Client: The target is the delta subunit of coenzyme F420-reducing hydrogenase from Archaeoglobaceae.

Target sequence: MTRILGFACQWCAYKAIDLAGQLKLTYPDSIRIVRVPCSGRVDAELILSAFKEGFDGVFVAGCPENECHYRCGNVYAERRVKILKSMLHSMNIEPTRLEFVGISSSDAPGFVRFARMFHERIEKLGKRW

Starting minibinder: GLKELAKKTIKYFLSIIREELKKFKDEKERNEFLYEQFGGLIFFLRNFLGYAKNKIINKKDFYKTVDKIIELLIKEDSEEAIKEGAEIFLKLLN

Structure prediction before any mutation:
Amino acid sequence: MTRILGFACQWCAYKAIDLAGQLKLTYPDSIRIVRVPCSGRVDAELILSAFKEGFDGVFVAGCPENECHYRCGNVYAERRVKILKSMLHSMNIEPTRLEFVGISSSDAPGFVRFARMFHERIEKLGKRW
Amino acid sequence: GLKELAKKTIKYFLSIIREELKKFKDEKERNEFLYEQFGGLIFFLRNFLGYAKNKIINKKDFYKTVDKIIELLIKEDSEEAIKEGAEIFLKLLN
């Protein structure tokens, strides 16, 4: 069974996810959401631990470029994801199992589209362990 | 084997770090970010590769080692710098 963990910034992406729930817009039940104060606080150990725990895919959902009051936070998150992809690649683990996505607080449909696309991606990749 | 795989992983990581360090304007901000990434590398080596699983690394040695590698990569943009940096980091793990 596909297991996906999403870390969602409370200022932008988490609000969009909450809005999706209010609007009854559904996304795959394979996805578990963890609210974080800022995407910049999602460090390498948290992301790597998720994979170690058996999650098949991980995403970090932060503020879109130019919309974050804490711009350095989403920049750090995106750079961190890039570096982590290189580590996964070195073990022949598909780097696209890890994704950074910018989601504005009002964009519930955008989150749902991403969630469905990411779920399909991870199902196609299958288990790595 | 396992040490060679760890060394290859470290070298690949350092090649990416070398590119990323060029994107920072503030030295303090850069170093804080990179310390975090090197911590992530240790976690990866231990938990994904199983390399140096039982090694206890004190914080002073960690920061000193990372600082040395950062200085090396800033000073010299070459494959030799990557190789040397990987050897320095491997010393920390032994």
């Amino acid at each position: 069974m596909t297991r996906i963990l999403g870390f969602a910034c409370q200022w932008c992406a988490y609000k969009a996810i909450d809005l999706a729930g209010q609007l009854k817009l559904t996304y795959p039940d394979s996805i578990r959401i963890v609210r974080v104060p800022c995407s910049g606080r999602v460090d390498a150990e948290l992301i790597l631990s998720a994979f170690k725990e058996g999650f098949d895919g991980v995403f970090v959902a932060g503020c879109p470029e130019n919309e974050c009051h804490y711009r350095c936070g989403n920049v750090y998150a995106e750079r961190r994801v890039k570096i982590l992809k290189s580590m996964l690649h070195s073990m022949n683990i598909e780097p696209t199992r890890l994704e950074f996505v910018g989601i504005s607080s009002s964009d519930a449909p955008g989150f749902v589209r991403f969630a469905r696309m990411f779920h399909e991606r991870i199902e196609k990749l299958g288990k790595r362990w | 084997g396992l040490k060679e795989l760890a060394k290859k992983t470290i070298k690949y990581f350092l090649s990416i770090i070398r590119e990323e360090l060029k994107k920072f304007k503030d030295e303090k901000e850069r170093n804080e970010f990179l310390y975090e990434q090197f911590g992530g590398l240790i976690f990866f080596l231990r938990n994904f590769l199983g390399y140096a699983k039982n090694k206890i690394i004190n914080k002073k040695d960690f920061y000193k080692t990372v600082d040395k590698i950062i200085e090396l990569l800033i000073k010299e943009d070459s494959e030799e710098a990557i190789k040397e940096g990987a050897e320095i980091f491997l010393k920390l793990l032994n």

Consultant: Every structure and outcome here is a computed prediction about the interface, not a measurement.

Client: Would the binder changes F13Y and F44M help or hurt the interaction?

Consultant: Neither, really: predicted binding is about the same, so the starting design stays. In the binder's second helix, M44 meets target L48, M87 and M91 as the ring does, suggesting that a flexible nonpolar side chain can serve. In the first helix, Y13 keeps target M87 but loses I83, and binder Y12 loses target H89.

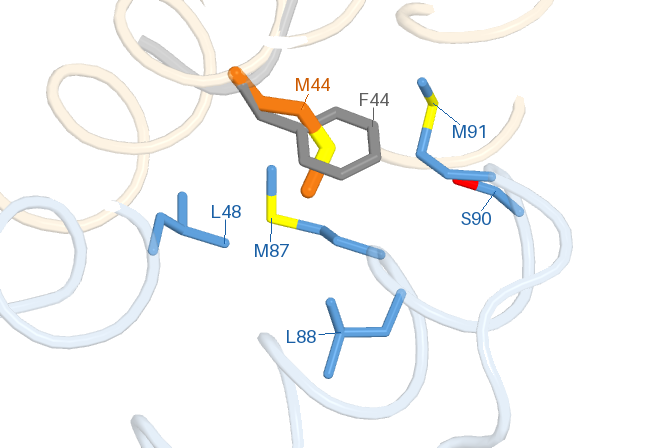
F44M near target L48, M87 and M91, with the old side chain gray, the new one orange and target residues blue. Throughout, dashed lines are the polar contacts of just the one model drawn; the text follows the consensus of the predictions, so the two can differ.

Client: After F33W, E36Y, F43T and F48W, does binding go down?

Consultant: Yes, predicted binding drops sharply. These second-helix changes replace three phenylalanines that lie against the target and remove binder E36's salt bridge to target R80. The variant cannot be placed reliably, so its contacts are unknown and no single change takes the blame.

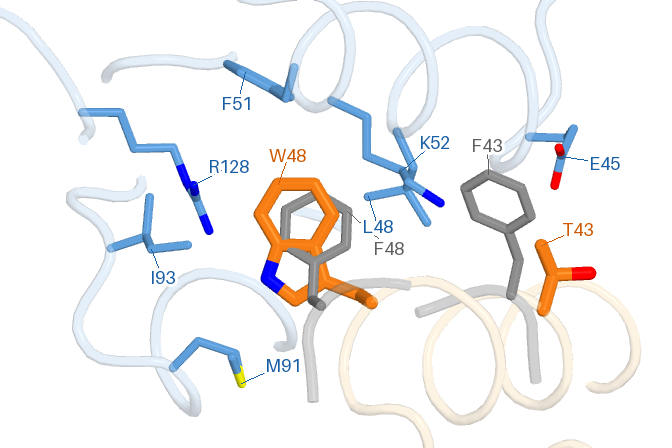
F48W and F43T near target E45, L48 and F51.

Client: Do E20I and F33V do anything to binding at all?

Consultant: Yes, they are predicted to weaken it. Binder E20, in the first helix, pairs with target K82, while binder F33 covers target Y76, R79 and I83. The new arrangement is uncertain, but isoleucine cannot form a salt bridge, and valine offers less surface than a ring.

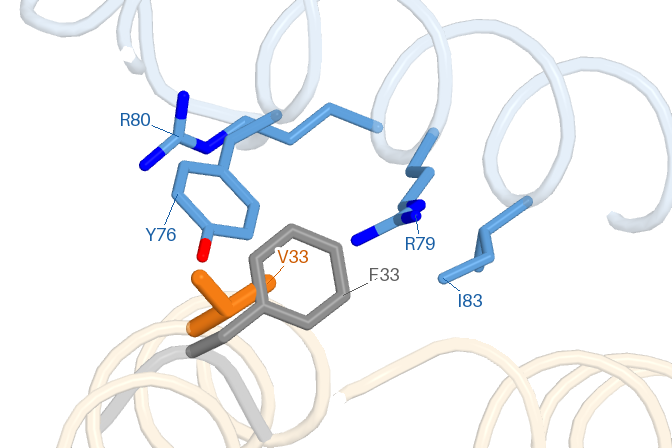
F33V near target Y76, R79 and I83.

Client: Does the design with T9I and E20A show enhanced affinity over the best design so far?

Consultant: No, predicted affinity is greatly diminished. Binder T9, in the first helix, only grazes target S90, while E20A removes the charge that pairs with target K82. That loss may matter, though there is no dependable model of the complex to confirm it.

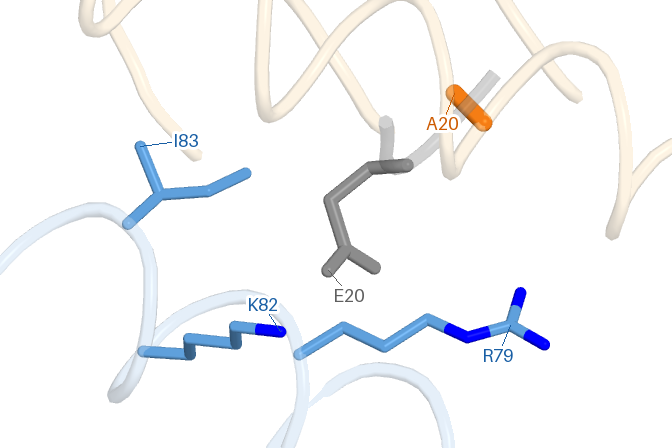
E20A overlaid on the earlier design's pose, near target R79, K82 and I83.

Client: For E20K with F33Y, which way does binding move?

Consultant: Downward: predicted binding deteriorates badly, and the binder's placement is unclear. Lysine would put a positive charge by target K82 and R79, and tyrosine adds a hydroxyl to a ring resting on target Y76 and I83. Either could be costly.

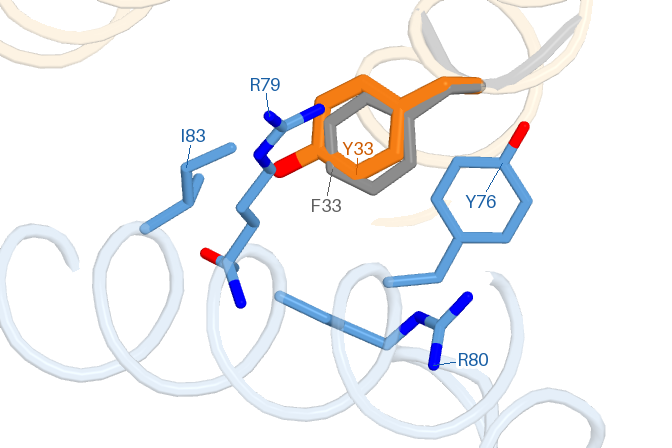
F33Y overlaid on the earlier design's pose, near target Y76, R79 and I83.

Client: Do E29V and F43Y improve binding, or are they a liability?

Consultant: Neither; the pair is predicted to be neutral, so the starting design remains. In the second helix, V29 still touches target Y76 but lacks glutamate's hydrogen bond to it. Binder Y43 keeps the ring's contacts with target E45 and L48, so a hydroxyl appears to fit there.

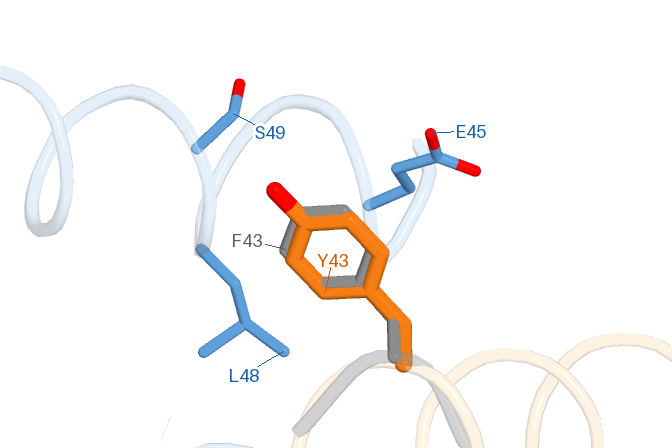
F43Y near target E45, L48 and S49.

Client: Would K11L and K23G help or hurt?

Consultant: They help in the prediction, making this the best design so far. Both sit in the first helix, where position 11 has no steady target contact before or after. Binder K23 lies near the like charge of target K82, whereas G23 hydrogen-bonds through its backbone to target R79. Binder I16 and E20 also gain packing against target K82, and E20 against target R79. The helix may sit more snugly, though a backbone bond need not require glycine, and neither change is tested alone.

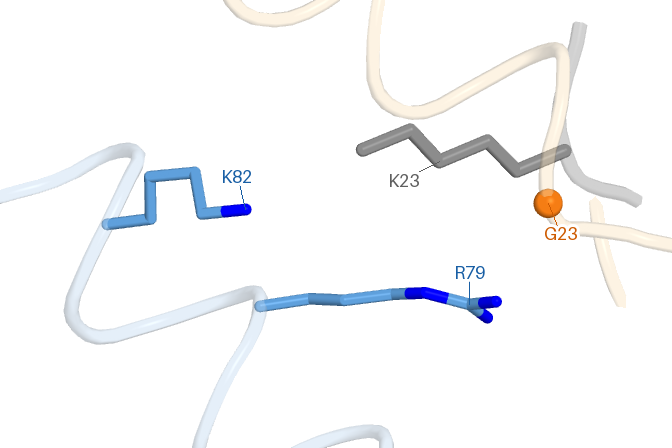
K23G near target R79 and K82.

Client: Building on that, does binding go down after G23Q, F24V, L41F and F43W?

Consultant: Yes, modelled binding falls steeply. Binder Q23 loses the backbone bond, and V24, in the loop, only brushes target R79, where F24 covers both Y76 and R79. Binder T9 also loses a hydrogen bond to target S90. In the second helix, F41 keeps target M87, and W43 adds a hydrogen bond to target E45 and contact with S49, apparently too little to compensate.

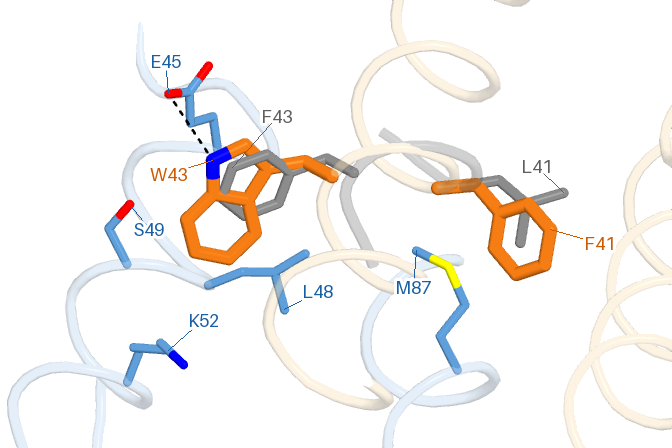
F43W and L41F near target E45, L48, S49 and M87.

Client: Do L5D, I17E, E29L and L41R affect binding at all?

Consultant: Yes, they are expected to weaken it severely, and no trustworthy pose emerges. Beforehand, binder L5 grazes target S90 and binder E29 hydrogen-bonds to target Y76. Binder I17 and L41 rest on target I83 and M87 respectively. Charges against those nonpolar residues probably give up water for little return, though the four changes cannot be separated.

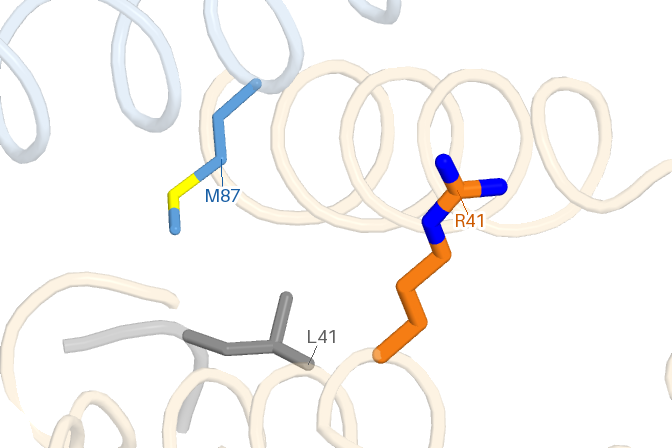
L41R overlaid on the earlier design's pose, near target M87.

Client: Does E36F alone enhance affinity over the best design so far?

Consultant: No, computed affinity is much diminished. Binder E36 sits near the like charge of target D43 but forms a salt bridge with target R80. Where the ring would lie is unresolved. Since this change stands alone, the position clearly matters, probably because the salt bridge outweighs the repulsion or because a ring suits this charged spot poorly.

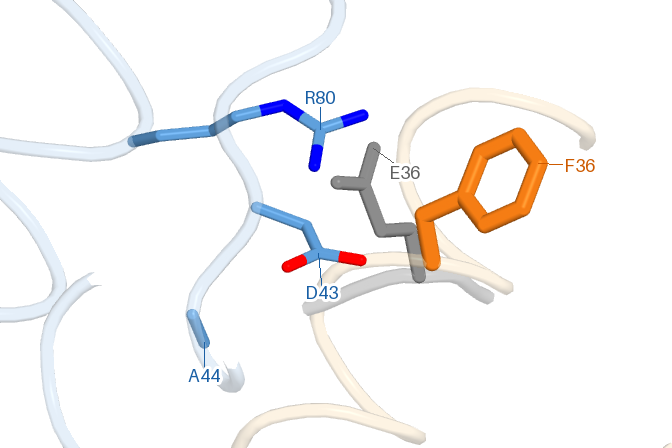
E36F near target D43, A44 and R80.

Client: In which direction do F13W, I17V, L41E and F43Y take binding?

Consultant: Downward: predicted binding deteriorates. Binder W13 and V17 retain their predecessors' contacts around target I83, and binder Y43 adds target S49. However, binder E41 sets a charge against target M87, a plausible cost. The first helix also loses T9's hydrogen bond and Y12's contact with target S90, along with I16's contact with target K82.

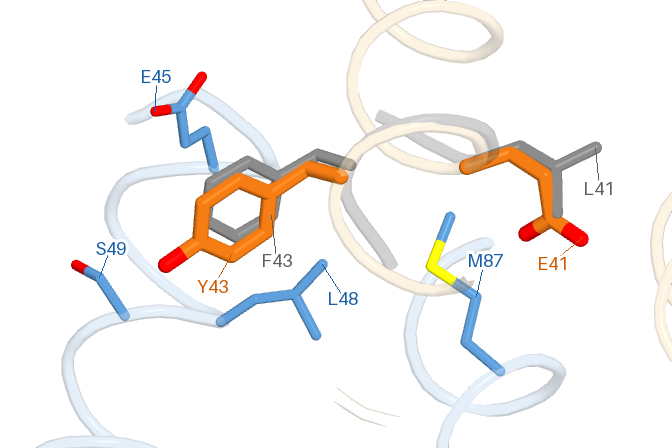
F43Y and L41E near target E45, L48, S49 and M87.

Client: Is F33G with F48Y an improvement or a liability?

Consultant: It is a large predicted liability. Glycine removes the ring covering target Y76, R79 and I83, and may loosen the second helix. Tyrosine brings a hydroxyl to where binder F48 meets target L48, F51, K52 and M91, a mostly nonpolar patch. Both explanations are tentative without a reliable bound structure.

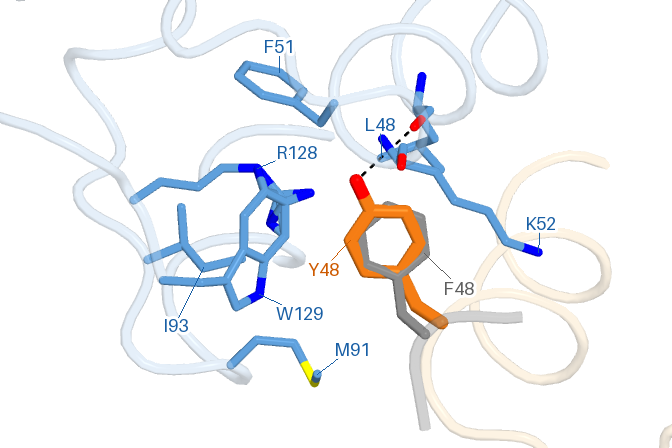
F48Y near target L48, F51, K52 and M91.

Client: Would Y12F, G23A, F33P and F48Y help or hurt?

Consultant: They hurt predicted binding greatly, leaving the new contacts uncertain. Binder Y12, which lies on target H89 and S90, loses its hydroxyl, position 48 gains one, and position 23 gains a methyl near target R79. F33P is a natural suspect, since proline both removes the ring and tends to disrupt helices, but it is not isolated.

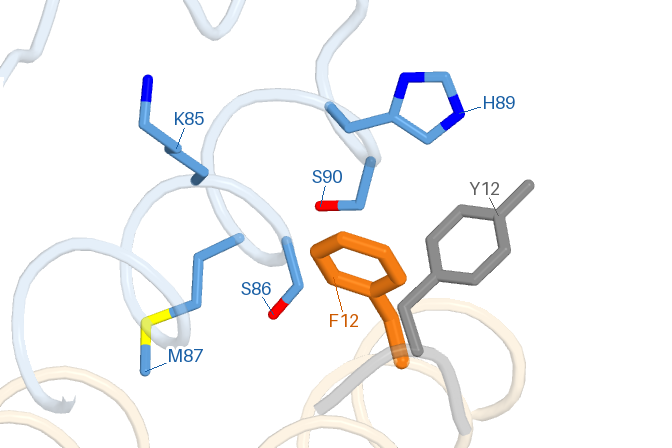
Y12F overlaid on the earlier design's pose, near target S86, H89 and S90.

Client: Does binding go down after L49S?

Consultant: No, predicted binding goes up instead, by a lot, and this becomes the best design so far. Serine in the second helix touches target M91, as leucine does. Elsewhere, binder L5 gains target M91, binder K8 hydrogen-bonds to the backbone of target S90, and binder E36 gains packing against target D43, while binder T9 loses packing against target S90. The smaller side chain may leave room for the first helix to settle against the target.

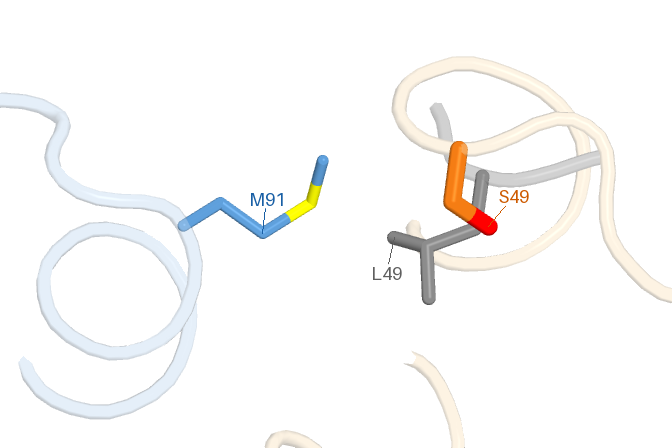
L49S near target M91.

Client: Does adding Q37I do anything to binding?

Consultant: Not really; it is predicted to be neutral, so the best design so far stays. In the second helix, I37 keeps glutamine's contact with target I83 and adds L84. Binder E36 gains packing against target R80 and binder T9 trades target M87 for S90, but binder K8 loses its hold on target S90. The gains and losses may cancel.

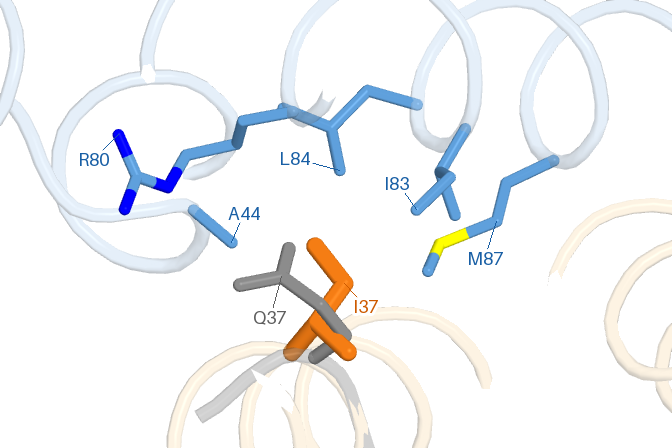
Q37I near target R80, I83 and L84.

Client: Do I16V, I17V, G23K and Q37I together enhance affinity over the best design so far?

Consultant: Yes, predicted affinity is enhanced, and all four are kept. In the first helix, V16 still meets target K82, I83 and S86, and V17 still meets target I83. Binder K23 retains the backbone bond to target R79 despite the nearby charge of target K82, so that bond does not need glycine. Binder I37 again reaches target L84, and binder T9 and E36 gain packing, now without the loss of K8's bond. The smaller valines may help accommodate I37, but the credit belongs to the combination.

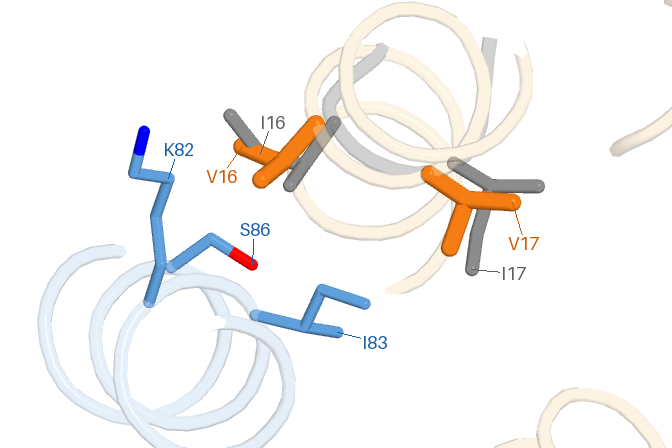
I16V and I17V near target K82, I83 and S86.

Client: Which design is best overall?

Consultant: That last one, which has a confidently modelled interface and is predicted to bind far better than the start. It carries K11L, I16V, I17V, Q37I and L49S, with lysine back at position 23.

Final sequence: GLKELAKKTILYFLSVVREELKKFKDEKERNEFLYEIFGGLIFFLRNFSGYAKNKIINKKDFYKTVDKIIELLIKEDSEEAIKEGAEIFLKLLN

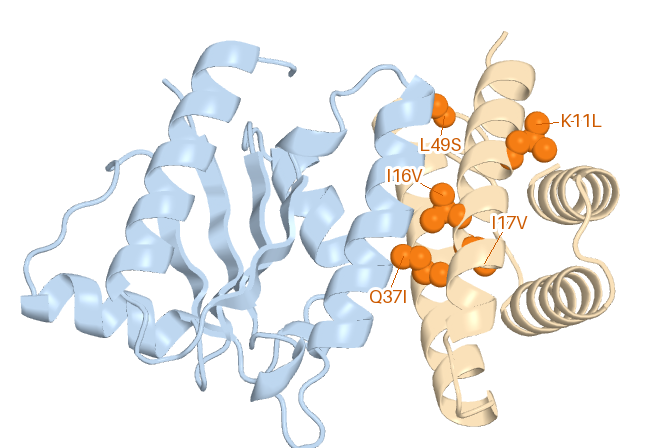
The final complex, with the target pale blue, the binder pale orange and side chains that differ from the start as orange spheres.

Client: What does this target want from a binder?

Consultant: The predictions favor nonpolar cover for target L48, I83, L84, M87 and M91, supplied by binder rings at 13, 33, 43, 44 and 48 and aliphatic side chains at 16, 17, 37 and 41. Around that, they favor glutamates at binder 20 and 36, facing target R79, K82 and R80, a ring at binder 24 against target Y76, and hydrogen bonds from binder K8 and T9 to target S90. The clearest single-change evidence supports glutamate over phenylalanine at binder 36 and serine over leucine at 49.

They disfavor designs that replace binder E20, E36 or F33, or put a charge at binder 41, although the evidence for positions 20, 33 and 41 comes only from combined changes.